# Substitutions in a nanobody designed against a bacterial DUF1844 domain-containing protein

The starting design is a nanobody that sits across helices and an adjoining loop of a bacterial DUF1844 domain-containing protein. All structures and binding outcomes here are computational predictions, not assay measurements.

Target sequence: MLASAEEVGVSARPEISFNALVVSLATSAAVHLGDVVDSSSGKRQSPNIEAAGHMLDLLVVLADKTKGNLTPGEEVFLTRVLKELRMRYAEACNSGGSATP

Starting nanobody: QVQLVESGGALVQPGGSLRLSCAASGFDFDIASFRWYRQAPGKEREWVAGMLIALSLPSYEDSVKGRFTISRDDARNTVYLQMNSLKPEDTAVYYCNVYAGSNYWGQGTQVTVSS

Structure prediction before any mutation:
Amino acid sequence: MLASAEEVGVSARPEISFNALVVSLATSAAVHLGDVVDSSSGKRQSPNIEAAGHMLDLLVVLADKTKGNLTPGEEVFLTRVLKELRMRYAEACNSGGSATP
Amino acid sequence: QVQLVESGGALVQPGGSLRLSCAASGFDFDIASFRWYRQAPGKEREWVAGMLIALSLPSYEDSVKGRFTISRDDARNTVYLQMNSLKPEDTAVYYCNVYAGSNYWGQGTQVTVSS
Repeated sequence: MLASAEEVGVSARPEISFNALVVSLATSAAVHLGDVVDSSSGKRQSPNIEAAGHMLDLLVVLADKTKGNLTPGEEVFLTRVLKELRMRYAEACNSGGSATP
Repeated sequence: QVQLVESGGALVQPGGSLRLSCAASGFDFDIASFRWYRQAPGKEREWVAGMLIALSLPSYEDSVKGRFTISRDDARNTVYLQMNSLKPEDTAVYYCNVYAGSNYWGQGTQVTVSS
């Protein structure tokens, strides 16, 4: 019988901060918006508006559920990230991906 | 209103380096999406590089990846494009672009790579 994953030491994993969680979700949104090169293809992709919107919705849920429970630095960062991505989302919806976009 | 001013374009030999600057004003620099485009004679304007400022996430067109680096100076509200290992194919007018409710463009700066 092969060993299970429980034999791997879990304490070796780096700790995940709130801002690291925000970056993870936001980077996924940026890839879907065509703002970040997809690591598997090495190229920017045409915007996938539905997938980008889904990632933004996840960030909004996160902002709602953490309201009043963030440090000032976390709140500023999340607010700026959301504003930036919302602006990019609006641009992608309006331009239809012209000139990438 | 929104203003973008490019500078740093010059004539250089193949293999040379240049740093372009885009000085920006009239919008919130911290949440802007900056892009560099270029337009060679007789060709359509093409995307070269971009940066999501809040996330500090750069992205590059394949032909310039590894040679060009986008960066920023928040104190000066300026975005840079460091161009190394320049090739004749990089000859173009380089434009800074930002979206802030509309697309805004600078006047362009000429880069010529010629032996």

Numbering is sequential along each chain and follows no antibody scheme. In the binder's CDR1, Asp30 and Arg35 form salt bridges with target Arg80 and Glu91, respectively, while Ile31 and Ser33 lie along the same helix, as does Tyr99 of CDR3. The CDR2 backbone hydrogen-bonds to target Glu84, and that loop's Leu55 and Leu57 cover a largely nonpolar patch nearby. Each mutant is made from the best design so far, called the parent.

## 1. Leu55→Phe + Tyr99→Arg

Leu55→Phe + Tyr99→Arg is predicted to bind far worse than the parent. Leu55 originally touches target Ala26 and Val81, and Tyr99 rests against target Met87 and Glu91. The mutant has no reliable placement, so the effects of the larger ring and the new charge cannot be separated.

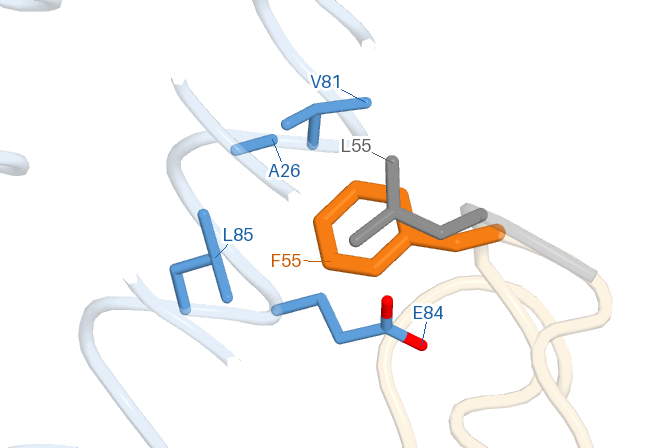
Leu55→Phe overlaid on the parent's pose, with the old side chain gray, the new one orange, and target Ala26, Val81, Glu84 and Leu85 blue. Dashes in these pictures mark polar contacts in a single prediction; the text follows the consensus of the predictions, so the two can differ.

## 2. Tyr99→Arg

Alone, Tyr99→Arg underperforms by a wide margin in silico. No dependable complex emerges. This particular parent may rely on the tyrosine's contact with target Met87 and Glu91, although what arginine does in its place is unresolved.

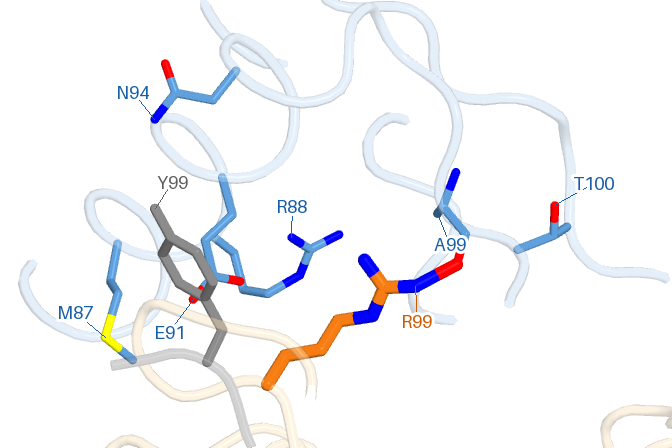
Tyr99→Arg beside target Met87, Arg88 and Glu91.

## 3. Ala54→Ser + Leu55→Glu

Predicted binding is far worse with Ala54→Ser + Leu55→Glu. Both original residues touch target Val81 while their backbone bonds to target Glu84. The mutant's placement is uncertain, but polar groups may be costly to bury here, especially a carboxylate near Glu84.

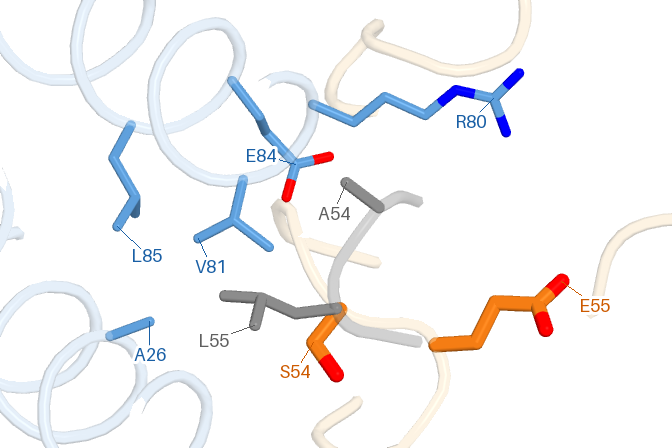
Ala54→Ser + Leu55→Glu on the parent's pose, with target Ala26, Val81 and Glu84.

## 4. Ser33→Leu + Tyr99→Leu

The Ser33→Leu + Tyr99→Leu mutant greatly underperforms in silico and cannot be positioned with confidence. Leucine may crowd target Arg88, which the small Ser33 touches, or substitute poorly for the ring against target Met87 and Glu91.

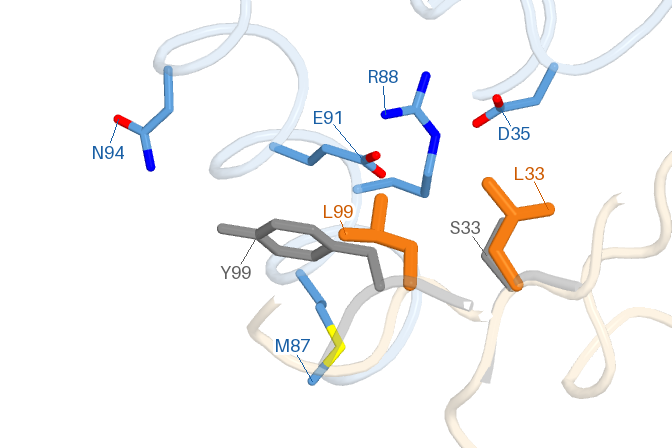
Ser33→Leu + Tyr99→Leu on the parent's pose, with target Met87, Arg88 and Glu91.

## 5. Arg35→Ile + Leu57→Gln

With Arg35→Ile + Leu57→Gln, the nanobody is predicted to bind much worse. Isoleucine cannot keep the salt bridge to target Glu91, and glutamine puts a polar group where leucine meets target Thr27 and Val36. Either could matter, but the new contacts are unresolved.

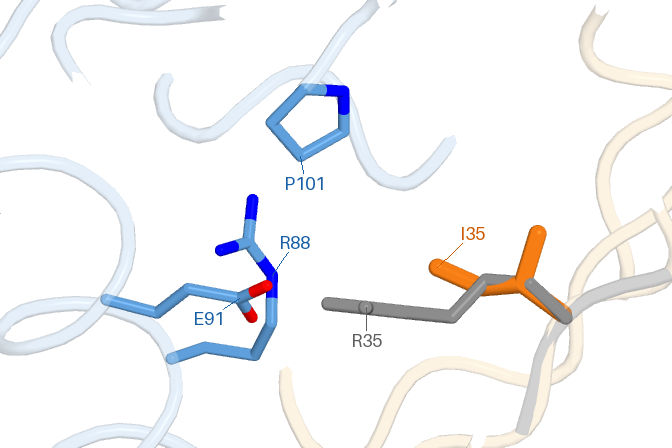
Arg35→Ile on the parent's pose, with target Arg88, Glu91 and Pro101.

## 6. Ile53→Met

Ile53→Met greatly outperforms the starting design in silico and becomes the parent. Both residues bond to target Glu84 through the backbone, and elsewhere binder Trp105 gains contact with target Pro101. An unbranched side chain might let CDR2 settle more easily, but the unchanged local contact does not explain so large a gain.

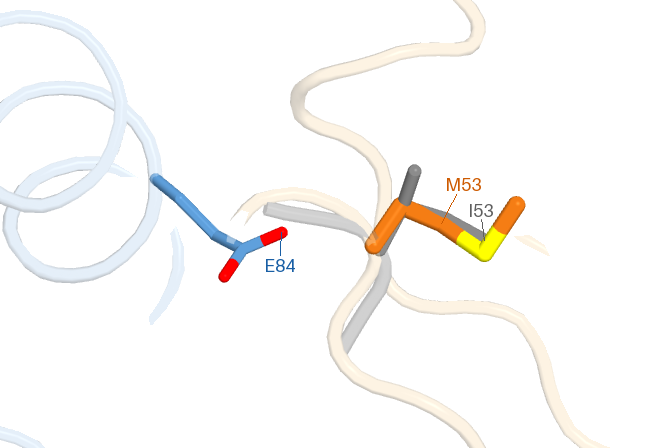
Ile53→Met beside target Glu84.

## 7. Ile31→Asn + Leu55→Arg

Ile31→Asn + Leu55→Arg is predicted to bind far worse than the new parent. There, Ile31 lies against target Arg80 and Lys83, and Leu55 against target Val23, Ala26 and Val81. The mutant lacks a convincing pose, plausibly because polar or charged groups replace hydrophobic contacts at both sites.

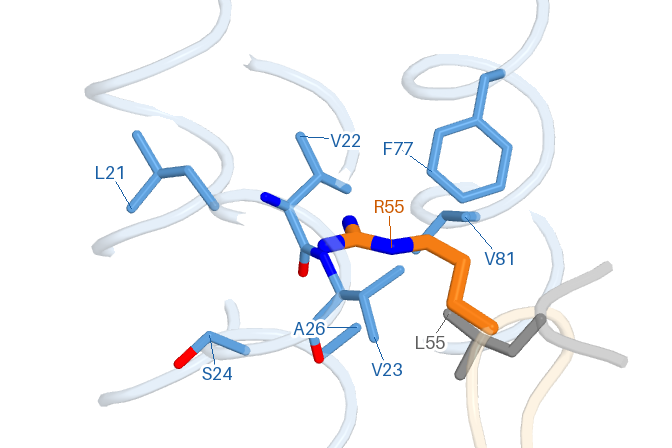
Leu55→Arg on the parent's pose, with target Val23, Ala26, Phe77 and Val81.

## 8. Leu52→Arg + Met53→Asn

Together, Leu52→Arg + Met53→Asn underperform severely in silico. The parent's Leu52 touches target Asp35 and Glu84, yet offering these acids a positive charge yields no trustworthy complex. Arginine may not fit, or asparagine may disturb the backbone bond from position 53 to Glu84.

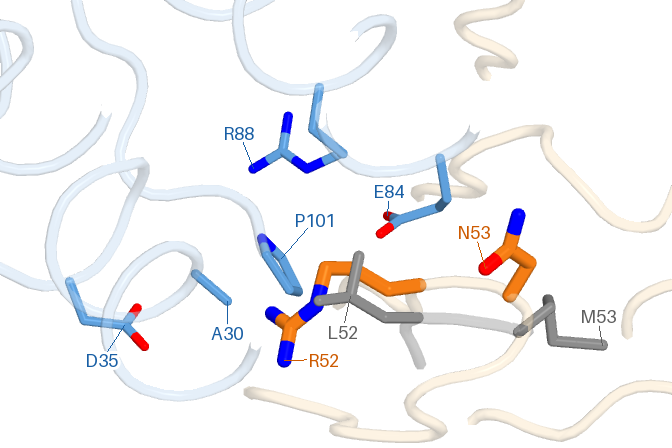
Leu52→Arg + Met53→Asn near target Ala30, Asp35 and Glu84.

## 9. Leu55→Gln + Leu57→Thr

Much worse binding is predicted for Leu55→Gln + Leu57→Thr. Gln55 keeps target Val81 but loses Val23 and Ala26, while Thr57 gives up target Val36 and finds no lasting partner. Binder Trp105 also leaves target Pro101. These losses suggest that the patch favors hydrophobic side chains with leucine's reach.

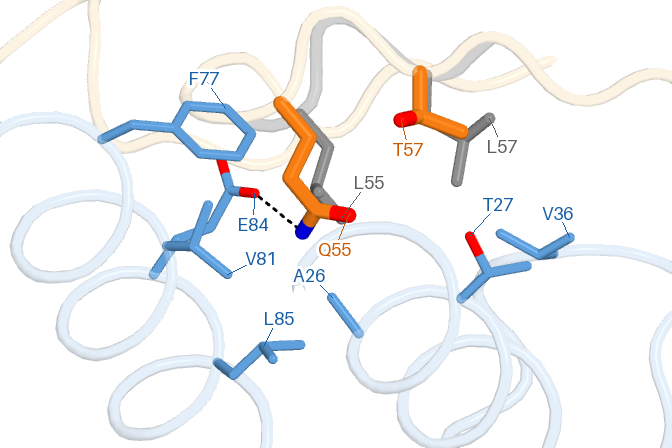
Leu55→Gln + Leu57→Thr near target Ala26, Thr27, Val36 and Val81.

## 10. Ile31→Val + Ser33→Thr

Ile31→Val + Ser33→Thr is predicted to bind better, and both substitutions are carried forward. Val31 retains target Arg80 and Lys83 and adds Met87. Thr33 stays against target Arg88 and gains a hydrogen bond to Glu84. Binder Leu52 now reaches target Ala30, while binder Asp62 loses target Gly42. Threonine's methyl group may help orient its hydroxyl, though neither substitution is tested alone.

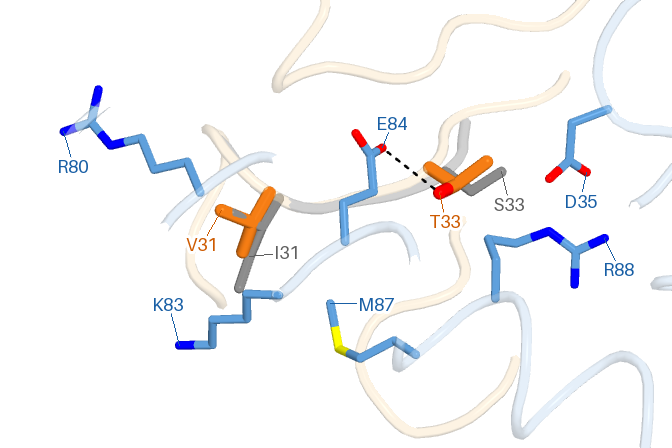
Ile31→Val + Ser33→Thr along target Arg80, Lys83, Glu84, Met87 and Arg88.

## 11. Met53→Glu

In silico, Met53→Glu heavily underperforms the parent. The backbone bond to target Glu84 survives, but binder Thr33 loses its own bond to that residue, and binder Asp30 and Val31 no longer press against target Arg80. Repulsion between the new carboxylate and Glu84 may shift the neighboring CDR1.

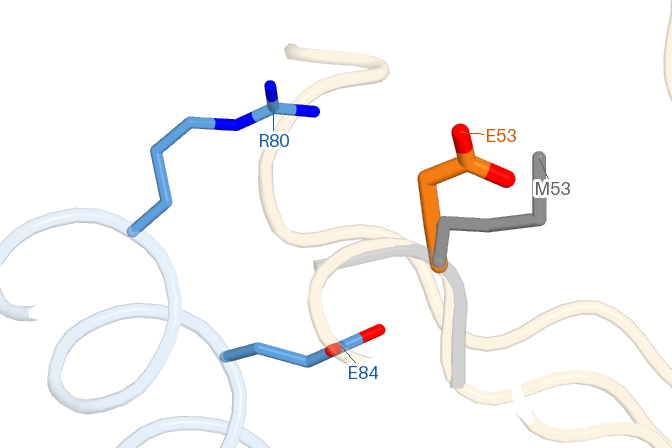
Met53→Glu beside target Arg80 and Glu84.

## 12. Ala32→Arg + Met53→Trp

The Ala32→Arg + Met53→Trp mutant is predicted to bind far worse. Where Ala32 only grazes target Glu84, Arg32 reaches target Met87. Trp53 keeps the backbone bond and leans on target Arg80 and Glu84, and binder Leu55 gains target Phe77. However, binder Asp30 and Val31 lose their hold on Arg80, including the salt bridge. The added bulk may displace interactions worth more than those it creates.

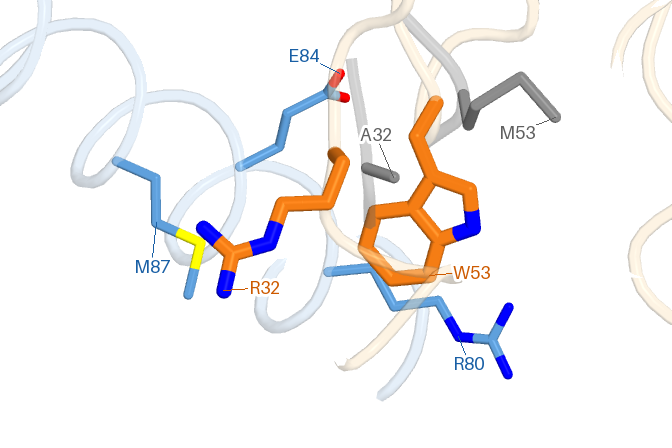
Ala32→Arg + Met53→Trp near target Arg80, Glu84 and Met87.

## 13. Thr33→Gly + Tyr99→Glu

Thr33→Gly + Tyr99→Glu sharply underperforms in silico, with no well-defined complex. Glycine removes the side chain that engages target Glu84 and Arg88. Glutamate replaces a ring beside target Glu91 with a like charge, which may compound the loss.

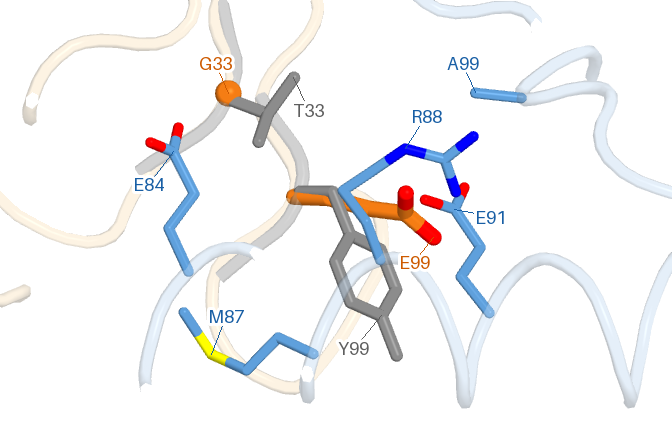
Thr33→Gly + Tyr99→Glu on the parent's pose, with target Glu84, Arg88 and Glu91.

## 14. Thr33→Gln + Ala54→Arg

For Thr33→Gln + Ala54→Arg, predicted binding is far worse. Both original residues are small and bond to target Glu84, with Ala54 also tucked against target Arg80 and Val81. Longer side chains may prevent this close approach, though the mutant's geometry is too uncertain to confirm it.

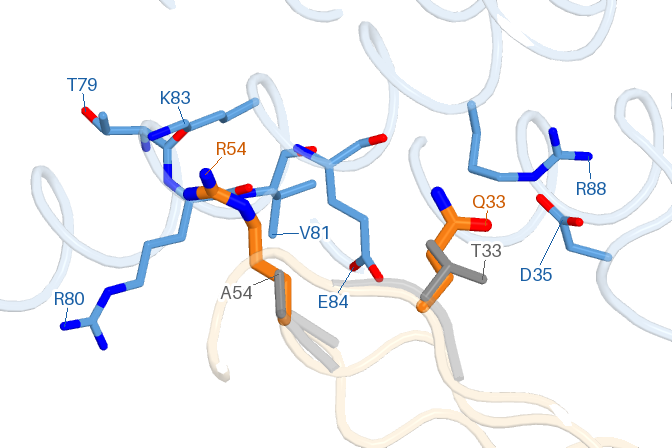
Thr33→Gln + Ala54→Arg on the parent's pose, with target Arg80, Val81, Glu84 and Arg88.

## 15. Val31→Thr + Arg35→Glu

Val31→Thr + Arg35→Glu underperforms by a large margin in silico and has no reliable placement. Threonine adds polarity where valine meets target Arg80, Lys83 and Met87. The charge reversal at binder position 35 could turn the salt bridge with target Glu91 into repulsion, outweighing any relief near target Arg88.

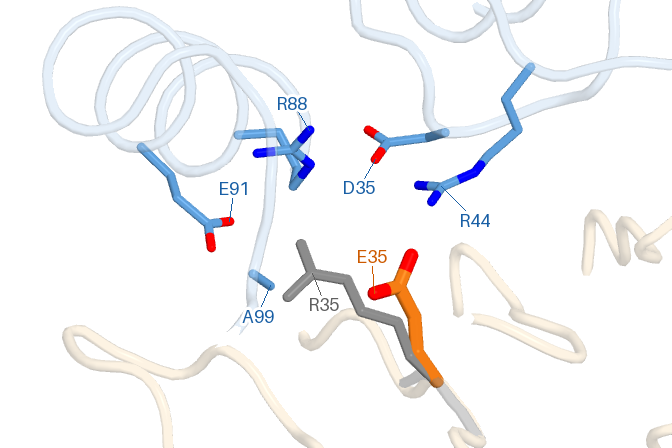
Arg35→Glu on the parent's pose, with target Asp35, Arg44, Arg88 and Glu91.

## 16. Tyr99→Arg + Ser102→Gly

Tyr99→Arg + Ser102→Gly outperforms the parent in silico and replaces it. Arg99 gives up target Met87 but forms a salt bridge with target Glu91 and a hydrogen bond to Thr100, and lies against Arg88 despite their like charges. Binder Val31 gains target Glu84, while binder Asn103 loses its bond to Glu91. Neither serine nor glycine at 102 makes a persistent contact.

Tyr99→Arg alone fares far worse in mutant 2, so its effect appears to depend on context. Glycine's flexibility, the substitutions adopted since, or both may accommodate it.

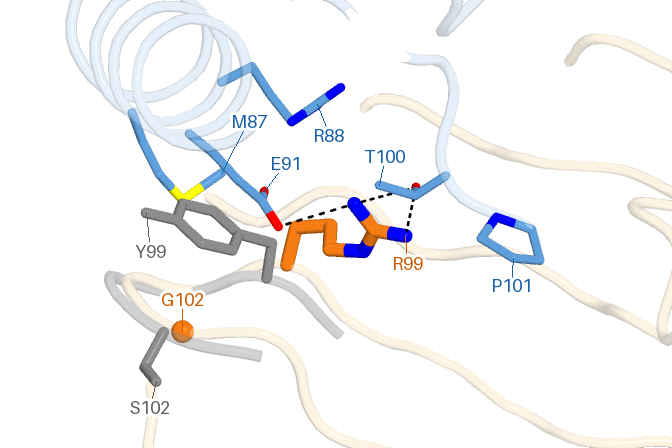
Tyr99→Arg + Ser102→Gly with target Arg88, Glu91 and Thr100.

## 17. Leu52→Val + Leu57→Pro

Leu52→Val + Leu57→Pro is predicted to bind much worse, and no credible pose results. Valine may be too short to span target Ala30 and Glu84 as leucine does, while proline may distort CDR2 where it meets target Thr27 and Val36.

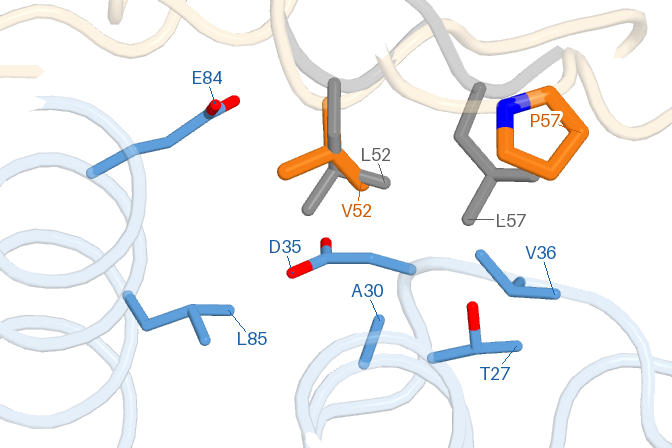
Leu52→Val + Leu57→Pro on the parent's pose, with target Thr27, Ala30, Val36 and Glu84.

## What the predictions favor

The best design is mutant 16, which carries Ile31→Val + Ser33→Thr + Ile53→Met + Tyr99→Arg + Ser102→Gly. It is predicted to bind far better than the starting design, with a confidently modelled interface.

Final nanobody: QVQLVESGGALVQPGGSLRLSCAASGFDFDVATFRWYRQAPGKEREWVAGMLMALSLPSYEDSVKGRFTISRDDARNTVYLQMNSLKPEDTAVYYCNVRAGGNYWGQGTQVTVSS

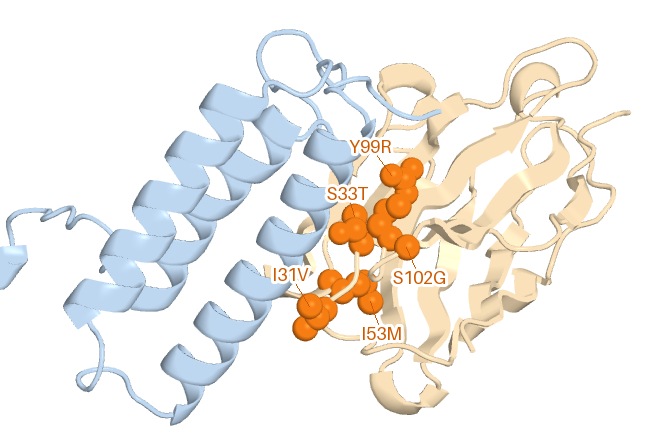
The final complex, with the target pale blue, the binder pale orange and the side chains that differ from the start as orange spheres.

The predictions favor a close fit around target Glu84, which accepts hydrogen bonds from binder Thr33 and the backbone of Met53 and Ala54. Methionine is the best residue tried at 53, and compact side chains suit 31, 33 and 54. Leucines at binder positions 52, 55 and 57 cover the surface formed by target Val23, Ala26, Thr27, Ala30, Val36 and Val81.

Salt bridges flank this core. Binder Asp30 pairs with target Arg80, binder Arg35 now pairs with target Asp35, and binder Arg99, favored only in the later background containing Gly102, pairs with target Glu91. Binder Ser59 and Tyr37 add hydrogen bonds to the target backbone at Val37 and Pro101, respectively.

The predictions disfavor polar replacements for the CDR2 leucines, acidic residues at binder positions 35, 53 and 99, and added bulk near target Arg80 and Glu84. Most of these cautions rest on paired substitutions, so they apply more firmly to the combinations than to any single residue.